How can an antibody grip a surface crowded with carboxylates? The site on this DUF2283 domain-containing protein from Actinomycetes mixes acidic loops with strands bearing aromatic and aliphatic side chains. Burying an acid strips away its water, a cost that a binder must repay with well-placed partners.

Target: METPSGTYDAEADAAYFYVVAHIGDDEAVQQEMIDRPDGYVGLDFDRQGRLLGVEVIGARAQLRAETLNALRRIDV

Starting antibody Fv: VH: QVQLKQSGAELVRPGASVKLSCKASGYTFTDRAMNWLKKRPGQGLEWIARIDPEDGKGYYNENFKDKATLTAEKSSSNVYMQLSSLTSEDSAVYFCARASGPPGSPHFRVFGVWGTGTTVTVSS VL: DIVMTQSQKFMSTSGGDRVSITCKTSQNVSKKLAWFQQKPGQSPKLLIYSAFNRATGVSDRFTGSGSGTEFIFTISYAQSEDLADYFCHQSYNYPLTFGAGTKLELK

Nothing was measured in a laboratory: all structures and outcomes were computed. Residues are numbered sequentially along each chain, without an antibody numbering scheme.

## Mutant 1: three loops

Per the model, heavy-chain A33->Y/H107->R with light-chain S30->E probably boosted affinity. In CDR-H3, H107 had only grazed the target, whereas the longer, charged arginine formed a salt bridge with target D44 and lay against Y16 and E55. Light-chain E30 settled against target M33, while heavy-chain Y33 found no steady partner. Credit could not be divided, and all three were carried forward as the running best.

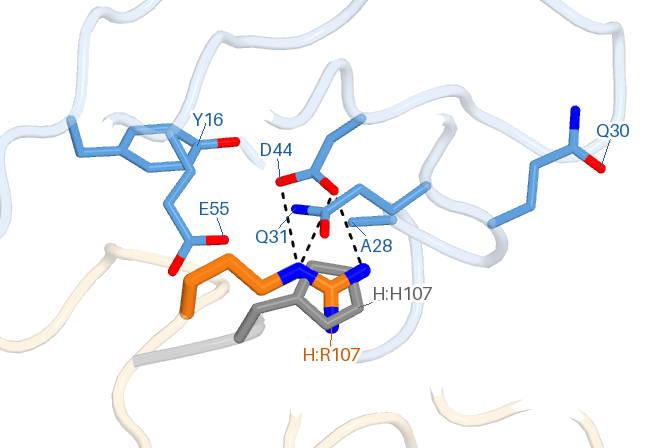
Heavy-chain H107->R near target Y16, D44 and E55, with the old side chain gray, the new orange and target residues blue. These views use one predicted model apiece and draw its polar contacts as dashes; the text counts only contacts that most of the models share.

## Mutant 2: across the heavy chain

After heavy-chain Y27->T/Y59->L/G101->A, predicted affinity fell sharply, and no reliable pose emerged. Y27 had brushed target V76, Y59 had hydrogen-bonded to target D26, and the G101 backbone to target D9. Leucine lacks a hydroxyl and alanine restricts the backbone, but no single mutation could be blamed.

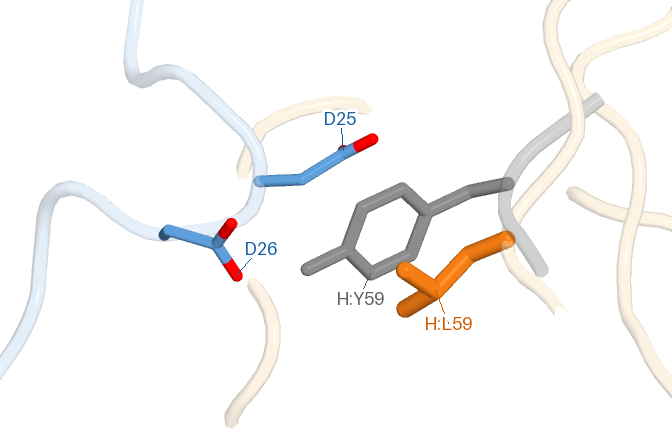
Heavy-chain Y59->L beside target D25 and D26.

## Mutant 3: the CDR-H3 proline

Owing to heavy-chain P106->I, the modelled complex weakened greatly. Proline had rested on target Y16, I23 and A28. Isoleucine met D26 instead, in a shifted pose that lost the bond between heavy-chain G101 and target D9. The proline ring probably shaped the loop in a way that hydrophobicity alone could not.

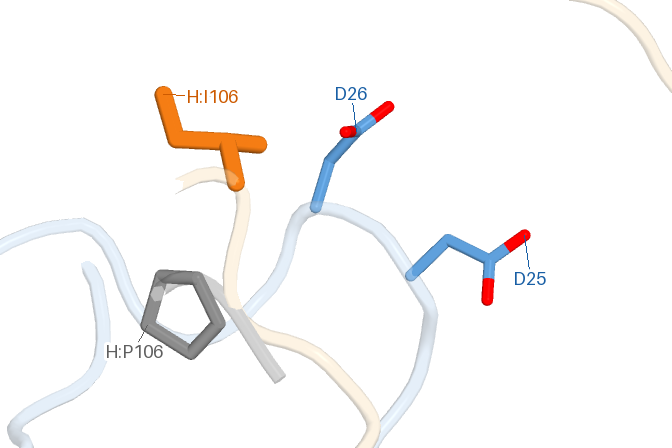
Heavy-chain P106->I near target D25 and D26, with the old binder laid onto the new pose.

## Mutant 4: the CDR-H1 arginine

The heavy-chain R32->Y variant performed far worse than the running best in prediction, yielding no credible pose. Arginine had paired with target D9 and E11, leaned on I74 and hydrogen-bonded to the D75 backbone. A neutral ring presumably could not compensate the acids as well.

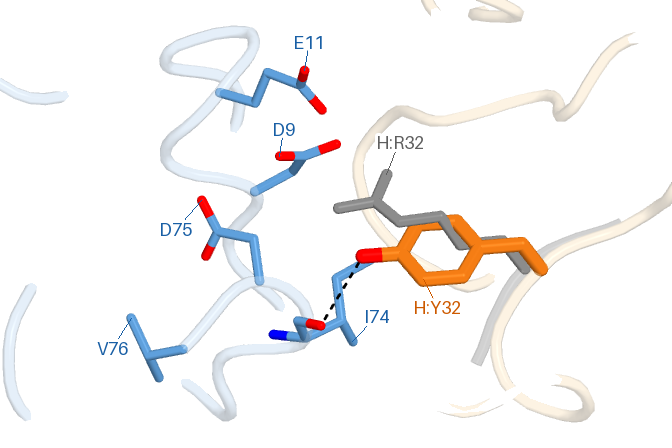
Heavy-chain R32->Y among target D9, E11, I74 and D75.

## Mutant 5: acid to amide

Following heavy-chain D52->N, the binder was expected to hold the target less tightly. Neither side chain at this CDR-H2 position made a steady contact. Elsewhere, heavy-chain R32 lost its salt bridge to target E11 while heavy-chain D31 gained one to target R72. These indirect changes offered no clear explanation.

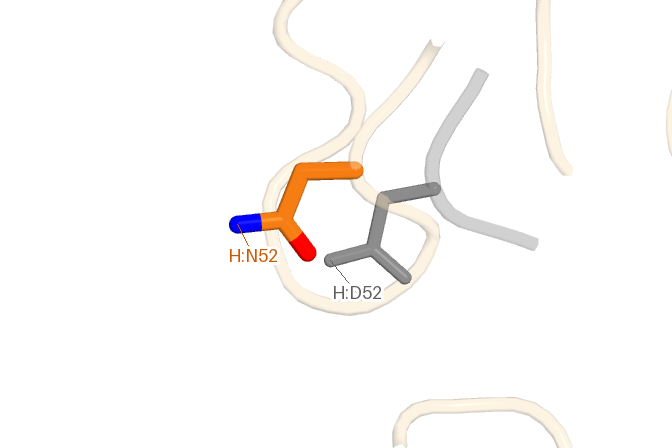
Heavy-chain D52->N, with no target residue close enough to draw.

## Mutant 6: an acid in CDR-H3

According to the model, heavy-chain P106->E probably lowered affinity severely, and the complex could not be placed with confidence. Like isoleucine, glutamate gave up the ring constraint. It also brought charge to a position that had faced the largely nonpolar target Y16, I23 and A28.

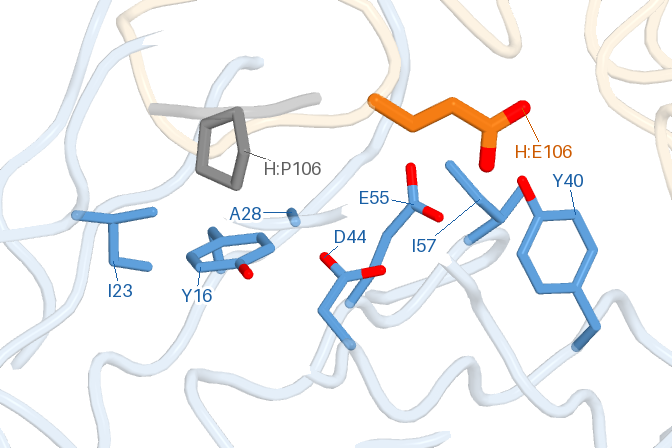
Heavy-chain P106->E, laid onto the earlier pose, near target Y16, I23, A28 and D44.

## Mutant 7: hydrophobic side chains

As a result of heavy-chain G101->W with light-chain E30->F/N53->L, computed affinity decreased. Tryptophan lay against target A14, but the glycine's backbone bond to D9 was gone. Light-chain F30 met target M33 as glutamate had, and L53 only skimmed target D38 and I57. Trading a directed bond for bulk may have been costly, though the mutations were not separated.

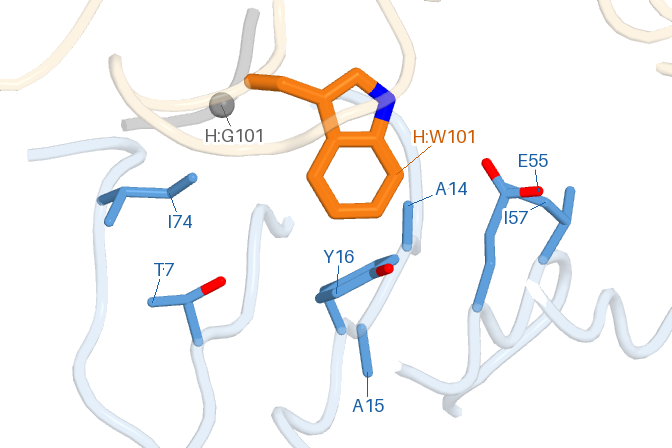
Heavy-chain G101->W near target T7, A14 and Y16.

## Mutant 8: a charge in CDR-L3

With light-chain Y94->R, the predicted complex weakened. Tyrosine had scarcely reached target D26, whereas arginine formed salt bridges with both D25 and D26. Meanwhile, heavy-chain S105 lost a hydrogen bond to target Y18, and heavy-chain R109 a salt bridge to target E55. New ion pairs did not guarantee a gain.

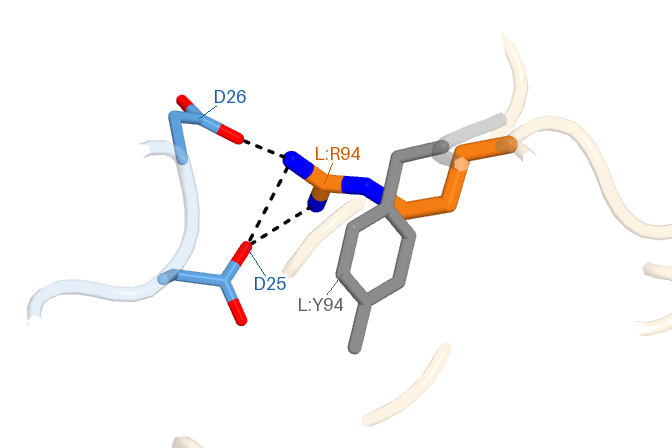
Light-chain Y94->R beside target D25 and D26.

## Mutant 9: a proline in CDR-L3

The light-chain Y94->P variant fared far worse than the running best in the model, with no dependable pose. Its marginal contact with target D26 could hardly explain this. Since arginine had also fallen short, the tyrosine may have supported the antibody's own loops.

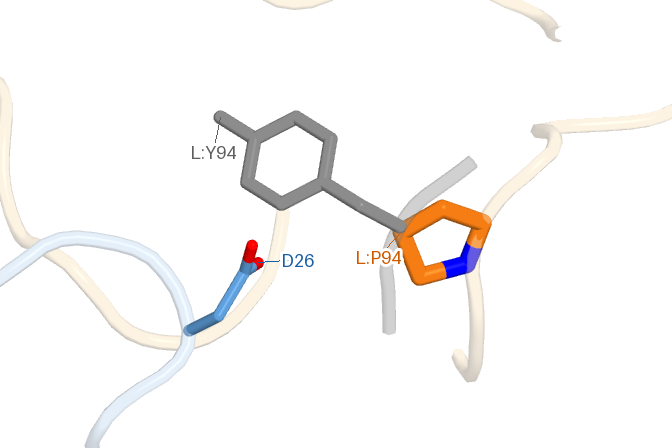
Light-chain Y94->P near target D26.

## Mutant 10: a charge in CDR-H2

Following heavy-chain Y59->R, the binder was predicted to grip more tightly, and it became the running best. Tyrosine had touched target D25 and hydrogen-bonded to D26, while arginine formed salt bridges with both, a natural match for this acidic loop. Light-chain R94 had reached the same pair, and the contacts did not reveal why the outcomes differed.

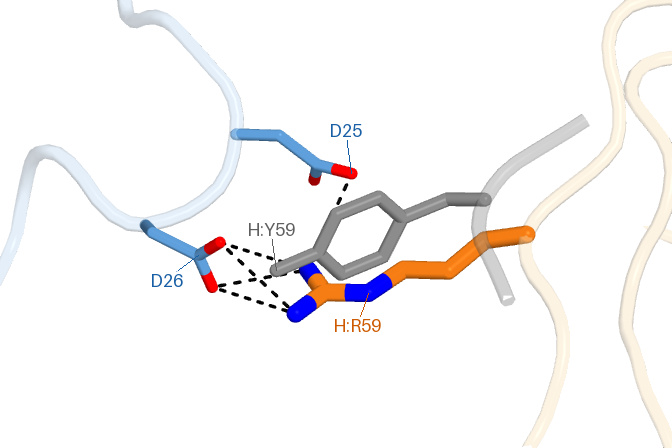
Heavy-chain Y59->R beside target D25 and D26.

## Mutant 11: position 32 with R59 present

Per the model, heavy-chain R32->Y probably cut affinity steeply on this background. Tyrosine lay against target D9 and I74 and hydrogen-bonded to the I74 and D75 backbone, but the salt bridges to D9 and E11 vanished. Filling the space apparently could not replace the charge.

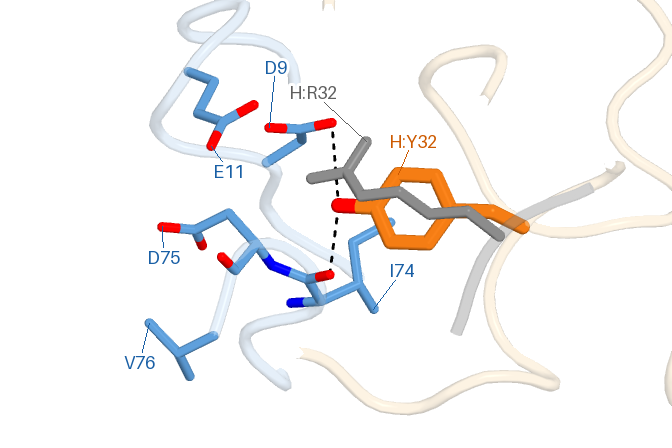
Heavy-chain R32->Y near target D9, E11, I74 and D75.

## Mutant 12: a longer amide

After light-chain N53->Q, predicted affinity held about level. Asparagine in CDR-L2 had only skirted target D38 and I57. Glutamine hydrogen-bonded to the D38 backbone and rested on I57, perhaps gaining no more than its extra flexibility cost. It was not kept.

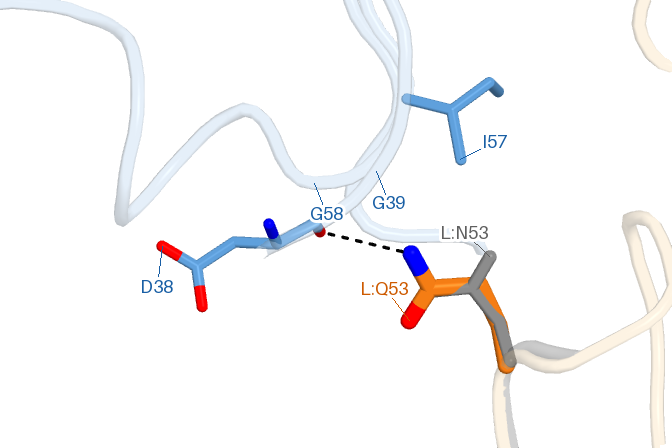
Light-chain N53->Q near target D38 and I57.

## Mutant 13: a framework hydroxyl

Owing to light-chain Y49->F, the computed complex weakened. Phenylalanine still lay against target A12 but could not make tyrosine's hydrogen bond to its backbone. Because only the hydroxyl was removed, that bond was the likely cause.

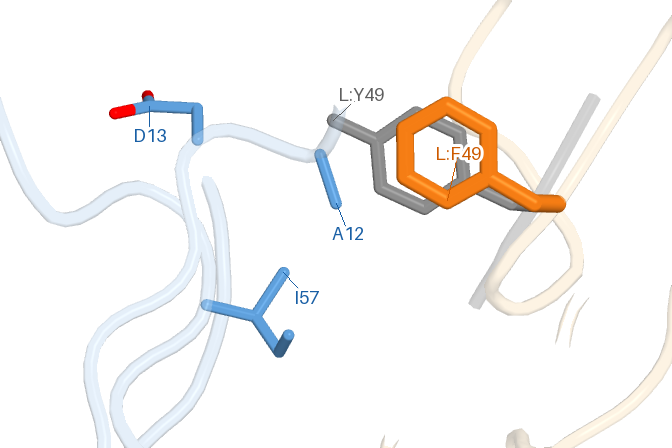
Light-chain Y49->F near target A12, D13 and I57.

## Mutant 14: along CDR-H3

The heavy-chain P102->R/G104->L/V113->L variant was predicted to perform far worse than the running best. P102 had sat against target T7 and I74, while arginine merely brushed Y18. L104 gained contact with target Y16, and L113 lost valine's faint touch on target E11. Replacing a proline and a glycine together may have reshaped the loop.

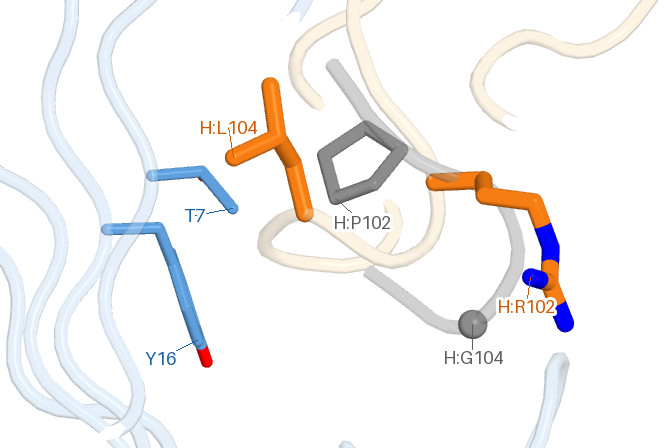
Heavy-chain P102->R/G104->L near target T7 and Y16, with the old binder laid onto the new pose.

## Mutant 15: both chains

Following heavy-chain D31->E/G112->Q with light-chain Y94->V, the binder was expected to bind far less tightly. Heavy-chain E31 paired with target R72, giving up aspartate's contacts with target I74 and the D75 backbone. Heavy-chain Q112 pressed on target E11, which glycine had hardly reached, and light-chain V94 found no steady partner. Any of the three could have contributed.

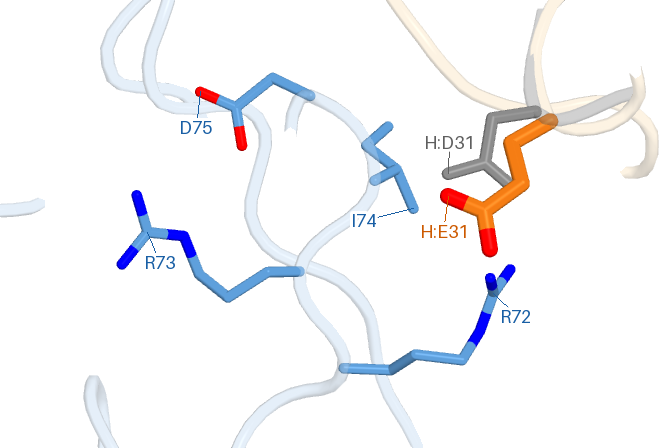
Heavy-chain D31->E near target R72, I74 and D75.

## Mutant 16: position 52 with R59 present

By the model's estimate, heavy-chain D52->N probably raised affinity, and it joined the running best. Aspartate had made no steady contact, but asparagine now touched and hydrogen-bonded to target D25. An amide can donate to a carboxylate that an acid would repel. This mutant differed from mutant 5 only by heavy-chain R59, which may have positioned the target loop within reach.

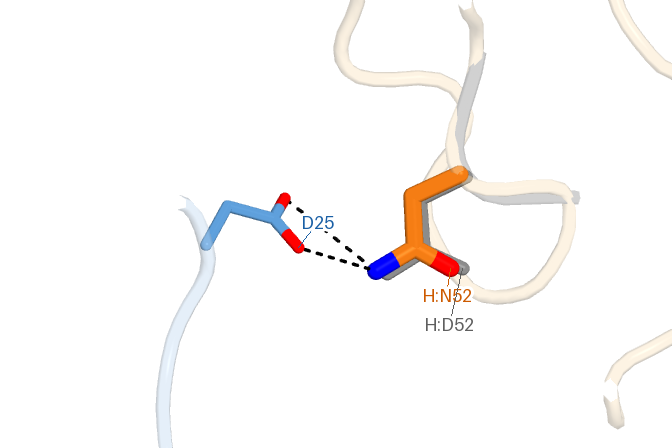
Heavy-chain D52->N beside target D25, with the old binder laid onto the new pose.

## Mutant 17: position 32 with N52 present

As a result of heavy-chain R32->Y, predicted affinity decreased, though less drastically than on earlier backgrounds. Tyrosine kept the contacts with target I74, added D75, and replaced the D9 salt bridge with a hydrogen bond. A neutral donor seemed only a partial substitute for the cation.

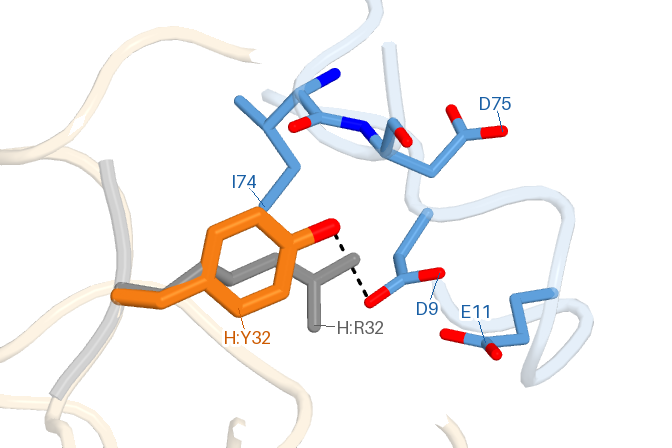
Heavy-chain R32->Y among target D9, I74 and D75.

## Mutant 18: position 106 with N52 present

With heavy-chain P106->I, the modelled complex weakened greatly. Proline had rested on target A28, and isoleucine reached V29 and D44 as well. The pose shifted, however, and heavy-chain N52 lost target D25. Again, loop geometry appeared to outweigh local contact.

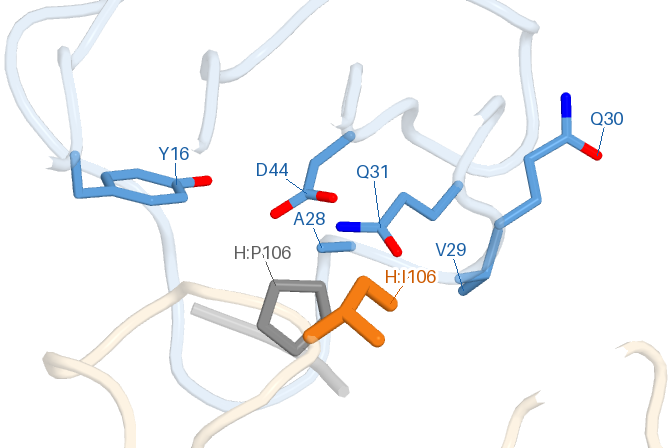
Heavy-chain P106->I near target A28, V29 and D44.

## What the predictions favor

Mutant 16 was the best design overall, predicted to bind far better than the start, with a confidently modelled interface. It carried heavy-chain A33->Y/D52->N/Y59->R/H107->R and light-chain S30->E.

Final design: VH: QVQLKQSGAELVRPGASVKLSCKASGYTFTDRYMNWLKKRPGQGLEWIARINPEDGKGRYNENFKDKATLTAEKSSSNVYMQLSSLTSEDSAVYFCARASGPPGSPRFRVFGVWGTGTTVTVSS VL: DIVMTQSQKFMSTSGGDRVSITCKTSQNVEKKLAWFQQKPGQSPKLLIYSAFNRATGVSDRFTGSGSGTEFIFTISYAQSEDLADYFCHQSYNYPLTFGAGTKLELK

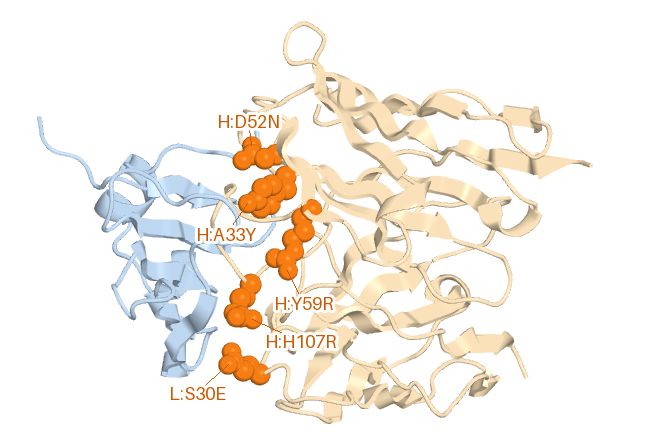
The final complex, with the target pale blue, the binder pale orange and side chains differing from the start as orange spheres.

The predictions favored cations and hydrogen-bond donors at particular acids: heavy-chain R32 at target D9, heavy-chain R59 at target D26 and, with R59 present, heavy-chain N52 at target D25. They also favored a rigid proline at heavy-chain 106 against target A28, and the hydroxyl of light-chain Y49 at the target A12 backbone.

Other contacts in the final model were never tested singly. Heavy-chain Y33 bonded to target D25, R98 to E11, G101 to D9 and R107 to the V29 backbone, while P102 and F108 covered nonpolar surface. Light-chain E30 lay against target M33.

The changes to avoid were replacing the arginine at heavy-chain 32 with tyrosine, removing the light-chain 49 hydroxyl, substituting light-chain Y94, and disturbing the prolines or, less certainly, the glycines of CDR-H3. Added bulk or charge was no advantage in itself, and a mutation's predicted value could depend on its neighbours.